# Design review of a nanobody against archaeal uracil-DNA glycosylase

The target was a uracil-DNA glycosylase from Archaea, possibly a single domain of it.

Target sequence: MVECKWYRVCPIRRFVEEGKIERRWVEEYCLRDFRKCIRFQLEERGISHPDEMLPNGELREELSMRRHI

Starting nanobody, numbered sequentially along the chain: QVQLQESGGGLVQPGGSLRLSCAASGSISSINLIGWYRQPPGKQREWVATITSTGTILYADSVKGRFAISRDNAKNTVYLQMNDLKPEDTAVYYCNAYKGRRNSWGQGTQVTVSS

Predicted structure:
Amino acid sequence: MVECKWYRVCPIRRFVEEGKIERRWVEEYCLRDFRKCIRFQLEERGISHPDEMLPNGELREELSMRRHI
Amino acid sequence: QVQLQESGGGLVQPGGSLRLSCAASGSISSINLIGWYRQPPGKQREWVATITSTGTILYADSVKGRFAISRDNAKNTVYLQMNDLKPEDTAVYYCNAYKGRRNSWGQGTQVTVSS
């Protein structure tokens, strides 16, 4: 089994563990076909991207609710 | 905050082409990610294409080979050339810019592909 090298620090893992998004994001991308993940592709190139960007590029804006200010 | 204005949508027959424009209220060369999303009727908004501050280009699988994103830094404009359009490409197309840990959206432009 080959997992994404960024898995342990990726917000997607955290969101799944917190129940904020579906487990399929980790199961289908992070632990399976991680090279199709847009987050992986951007991270490999050192390009900043939003935490709320899902592996398929969708912006799940409710996940960007950080502490105000 | 980046202000974005889309244009270029319209009605087109299957197999046709359209070019969308996204004009930005500032230098696009400093925007981390700028690109296109679309919302088909009755569906959630989905990612289409992105061009990064370094010029890297990424596409969703469903549009690879048919769509081409580009930018004109002098005009602070990003383009989406859409070729070989299909009925499933029908959607409101939105421009998005990610800069300074903020996402900015345009108002959207309608693309309809129908015979």

Every structure and outcome described here was predicted, and none was measured.

## Trial 1: T52A

Binder residue T52, in CDR2, rested against target I47 and was shortened to alanine. Compared with the starting design, the binder carrying T52A showed a gain in predicted affinity. A52 kept the contact with I47, and binder T56 now reached I47 too. A smaller side chain without a hydroxyl probably let the loop settle around this nonpolar residue. The variant became the baseline.

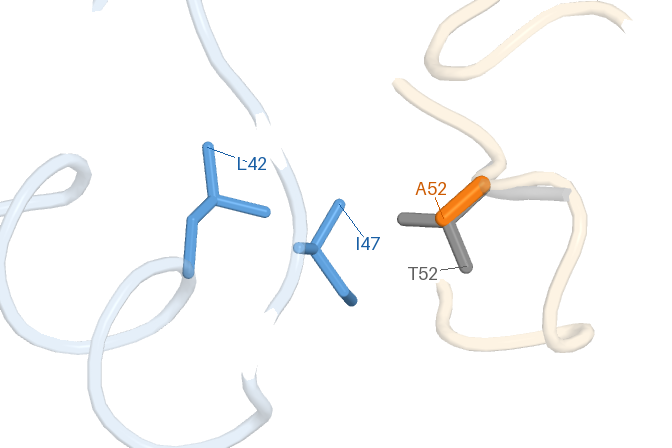
T52A beside target L42 and I47, with the old side chain in gray, the new one in orange and target residues in blue. Each close-up shows one of several predicted models, with close polar atoms joined by dashes; some don't hold up in repeat predictions, and the text doesn't count them.

## Trial 2: Y98R

Binder Y98, in CDR3, lay against target S48, H49 and P50 and was changed to arginine. The change pushed predicted binding sharply downward. The variant could not be placed on the target with confidence, so its contacts were unknown. A flexible, charged chain was presumably a poor substitute for a broad ring. Y98 stayed.

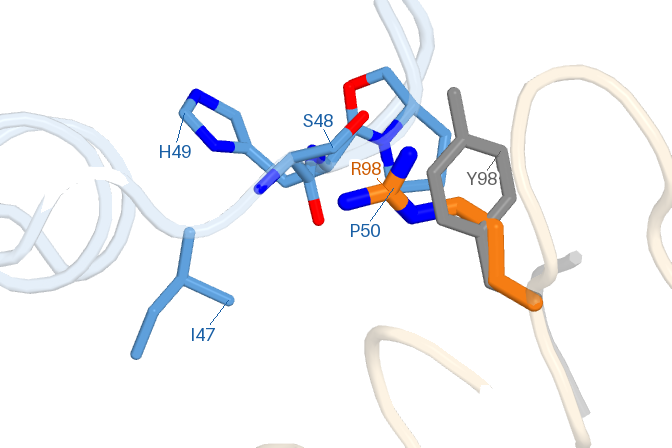
Y98R laid onto the earlier design's pose, with target I47, S48, H49 and P50.

## Trial 3: Y98M

Methionine replaced the same tyrosine over target S48, H49 and P50. The variant's modelled grip was looser than the baseline's. The binder shifted, and M98 touched target P50, M53 and L59. New contacts, including a salt bridge from binder R101 to target E52, came with losses: binder L33, Y37 and W47 parted from target H49, L59 and G57, respectively. The ring may have helped hold the binder in register, and it was kept.

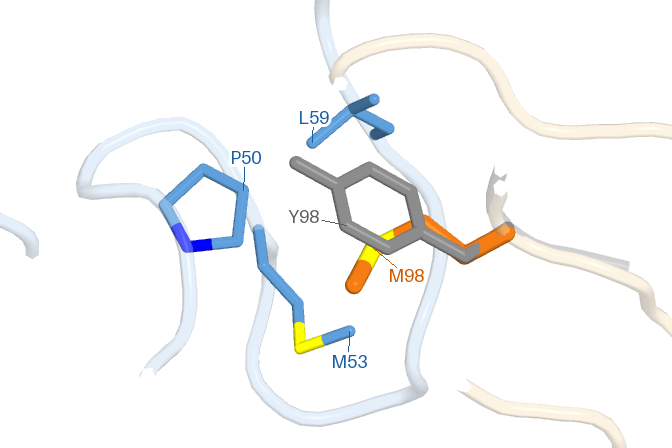
Y98M with target P50, M53 and L59, the old binder laid onto the new pose.

## Trial 4: R101L

Binder R101, in CDR3, had no lasting contact with the target and was changed to leucine. Relative to the baseline, R101L was predicted to be neutral for binding. L101 only grazed target H68, apparently burying too little surface to matter. The change was not carried forward.

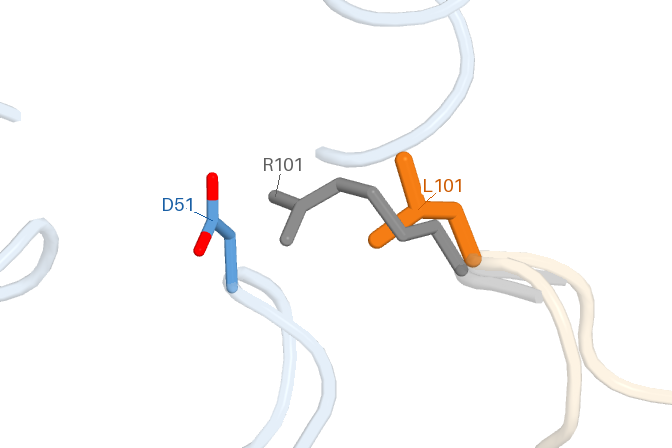
R101L with target D51.

## Trial 5: Y98H

Histidine was tried in place of binder Y98, which covered target S48, H49 and P50. Computationally, this variant bound far less favorably than the baseline. H98 held on to P50 alone. Although aromatic, histidine is smaller and more polar than tyrosine, and it probably could not span this stretch of target loop. The change was dropped.

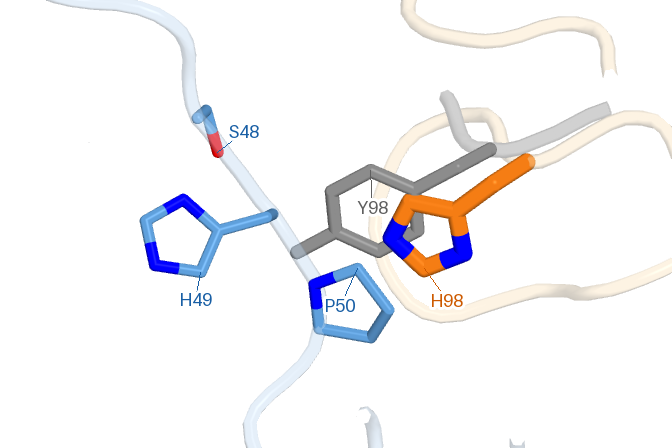
Y98H with target S48, H49 and P50.

## Trial 6: L58V

Binder L58, in CDR2, sat against Q41 and L42 on a target helix and was trimmed to valine. Bearing L58V, the binder was predicted to bind less strongly than the baseline. V58 touched target I38 and Q41 but no longer L42, while binder W47 picked up target N56. Valine preserved the nonpolar chemistry but seemed to lack the reach, so L58 remained.

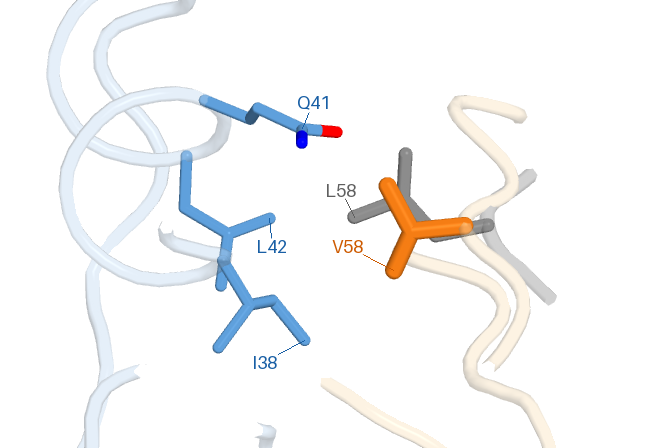
L58V with target I38, Q41 and L42.

## Trial 7: I34M

Binder I34, a CDR1 residue with no consistent target contact, was changed to methionine. Compared with the baseline, the variant showed essentially no change in predicted affinity. M34 did not engage the target either, which was the likely reason. I34 was retained.

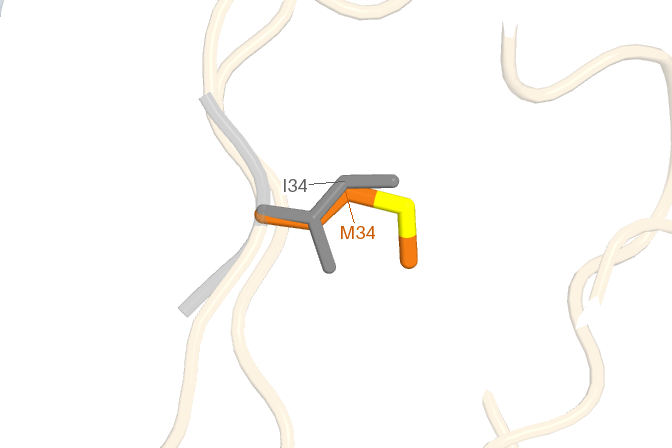
I34M, with no target residue near enough to be drawn.

## Trial 8: Y98W

Binder Y98, still resting on target S48, H49 and P50, was changed to tryptophan. This pushed predicted binding upward from the baseline. W98 kept the same partners, and binder N103 gained a hydrogen bond to target E61. Taken with the arginine, methionine and histidine results, this suggested that the loop favored a broad aromatic face and did not need the tyrosine hydroxyl. Y98W joined T52A in the baseline.

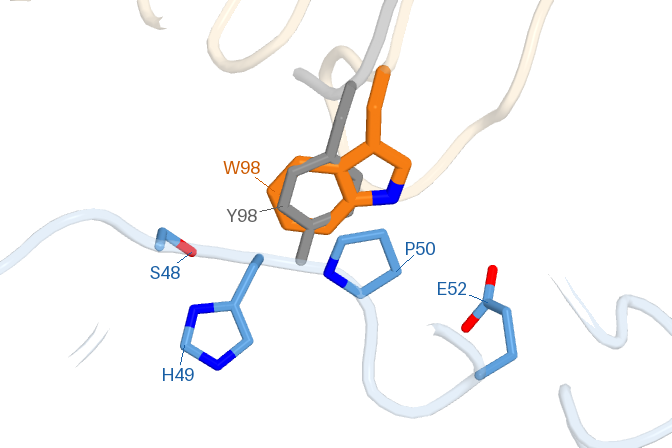
Y98W with target S48, H49, P50 and E52.

## Trial 9: T56V

Binder T56, in CDR2, touched target R45 and I47, and valine swapped its hydroxyl for a methyl group. The variant's modelled grip was neither noticeably tighter nor looser than the baseline's. V56 met the same residues, implying that the hydroxyl contributed little. T56 stayed.

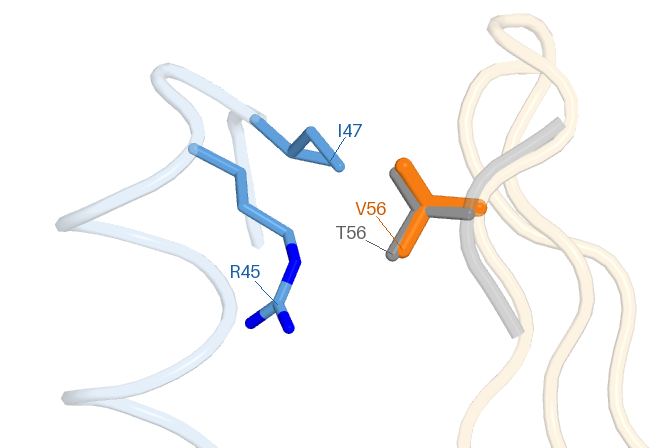
T56V with target R45 and I47.

## Trial 10: L58Q

Glutamine replaced binder L58 where it met target Q41 and L42. Relative to the baseline, L58Q was predicted to be strongly detrimental to binding. No reliable bound arrangement emerged, leaving no contacts to inspect. One plausible cause was the cost of stripping water from a polar amide beside target L42. The change was discarded.

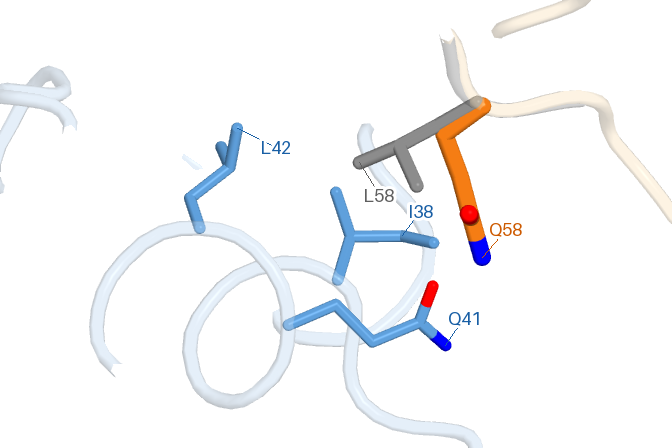
L58Q laid onto the earlier design's pose, with target I38, Q41 and L42.

## Trial 11: R102K

Binder R102, in CDR3, made no persistent contact with the target and was changed to lysine. Computationally, the variant bound comparably to the baseline. K102 also stayed clear of the target and preserved the positive charge, so the interface probably saw little difference. R102 was kept.

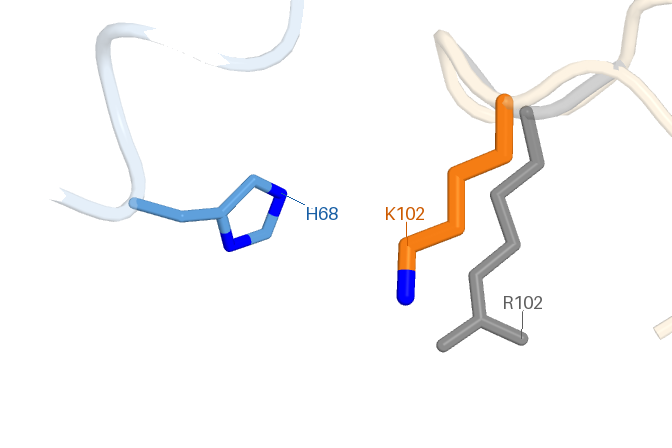
R102K with target H68.

## Trial 12: L58Y

Binder L58, against target Q41 and L42, was enlarged to tyrosine. With L58Y, the binder was predicted to bind much less strongly than the baseline. Y58 touched target I38, Q41 and L42. Binder N32 and W47 gained target S48 and N56, respectively, and the binder's own R45 formed a salt bridge with target E61. However, binder T56 left target I47, and binder N103 lost its hydrogen bond to E61.

These contacts did not explain so large a drop, though the rigid ring may have fitted poorly against the helix. L58 stayed.

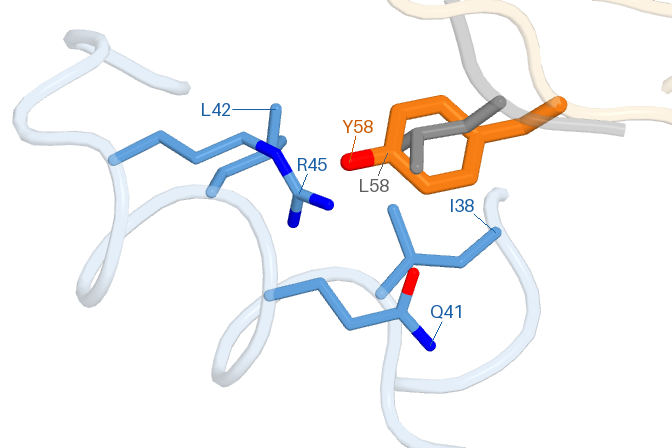
L58Y with target I38, Q41, L42 and R45.

## Trial 13: L33M

Binder L33, in CDR1, contacted target L42 and H49 and was changed to methionine. Against the baseline, the variant showed a loss of predicted affinity. M33 kept those partners and extended to target P50 and M53, while the hydrogen bond from binder N103 to target E61 disappeared. Wider contact did not mean a better fit, perhaps because flexible methionine costs more to hold still than leucine. L33 was retained.

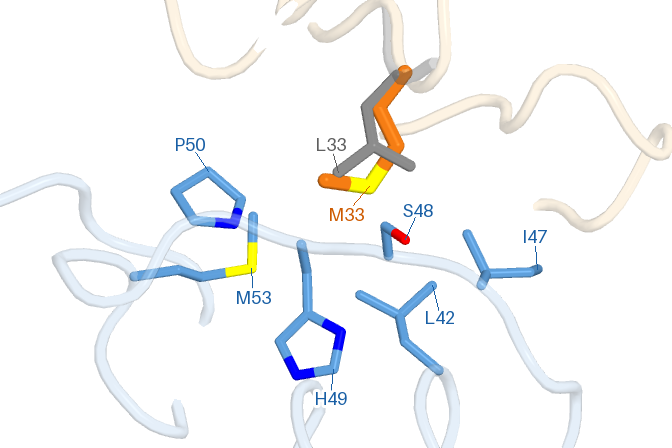
L33M with target L42, I47, S48, H49, P50 and M53.

## Trial 14: T56W

Tryptophan replaced binder T56 beside target R45 and I47. The change left predicted binding about where the baseline had it. W56 found no new partners despite its bulk. Together with T56V, this suggested an edge position with room to spare. The change was not adopted.

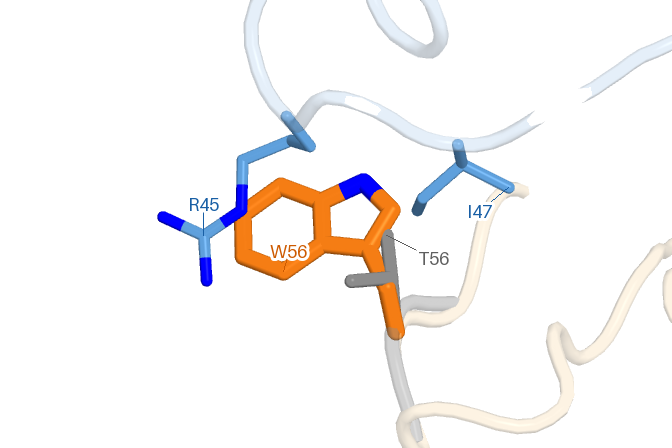
T56W with target R45 and I47.

## Trial 15: N96W

Binder N96, at the start of CDR3, only brushed target L59 and was changed to tryptophan. The variant's modelled grip was tighter than the baseline's. W96 lay against target M53 and L59, and binder Y37 settled against target G57, although binder N103 lost its hydrogen bond to target E61. The indole probably filled space over a nonpolar patch that asparagine had left largely uncovered. N96W entered the baseline.

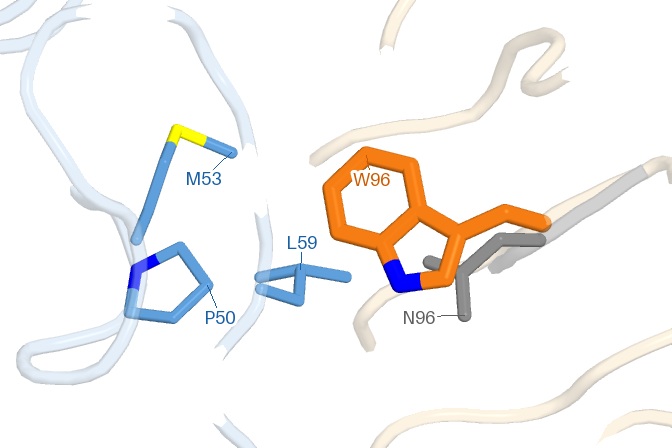
N96W with target P50, M53 and L59.

## Trial 16: L58Q

Glutamine was tried again at binder L58, which in the updated baseline touched target I38, Q41 and L42. The change was predicted to be severely detrimental to binding. The binder moved, with Q58 hydrogen bonding to the backbone of target K36 and touching target N56. Binder N32 gained contact with target I47 and hydrogen bonding to S48, but binder Y37 lost both its packing and its backbone hydrogen bond at target G57, and binder W47 left target I38. The amide seemed to favor polar partners over the helix face, and L58 was kept.

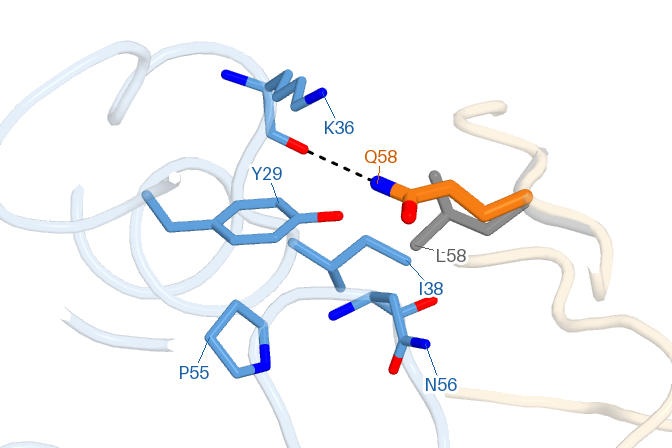
L58Q with target Y29, K36, I38, P55 and N56, the old binder laid onto the new pose.

## The design carrying T52A, N96W and Y98W

The best design combined T52A, N96W and Y98W and was predicted to bind far better than the starting nanobody, with a confidently modelled interface.

Final sequence: QVQLQESGGGLVQPGGSLRLSCAASGSISSINLIGWYRQPPGKQREWVATIASTGTILYADSVKGRFAISRDNAKNTVYLQMNDLKPEDTAVYYCWAWKGRRNSWGQGTQVTVSS

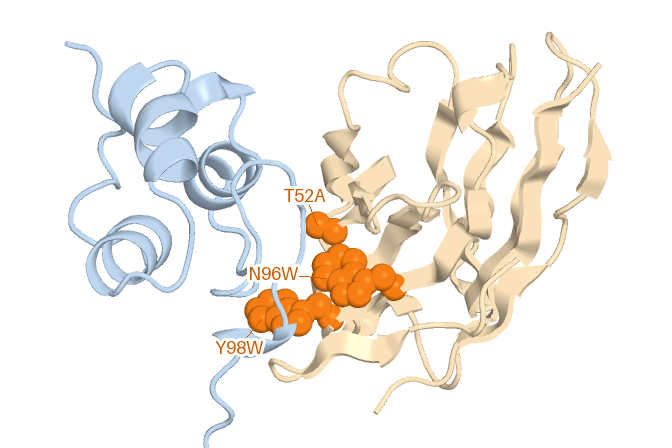
The whole final complex, with the target in pale blue, the binder in pale orange and the side chains changed by T52A, N96W and Y98W as orange spheres.

The predictions favored large aromatic side chains in CDR3, with binder W98 over target S48, H49 and P50, and binder W96 over target M53 and L59. Around the target helix they favored compact aliphatic ones: binder L58 against I38, Q41 and L42, binder L33 against L42 and H49, and a small A52 beside target I47.

Other modelled contacts were never tested by substitution. In the binder's framework, Y37 hydrogen bonded to the backbone of target G57 and touched L59, while W47 covered target I38 and G57. Binder Q44, N103 and W105 hydrogen bonded to target E58, E52 and E61, respectively, and binder D61 formed a salt bridge with target K36.

The changes tried at binder positions 34, 56, 101 and 102 made little predicted difference, and extra contacts alone were no guide to improvement. The predictions disfavored charged, flexible or smaller polar side chains at 98, methionine at 33, and every departure from leucine tried at 58, especially the polar and aromatic ones.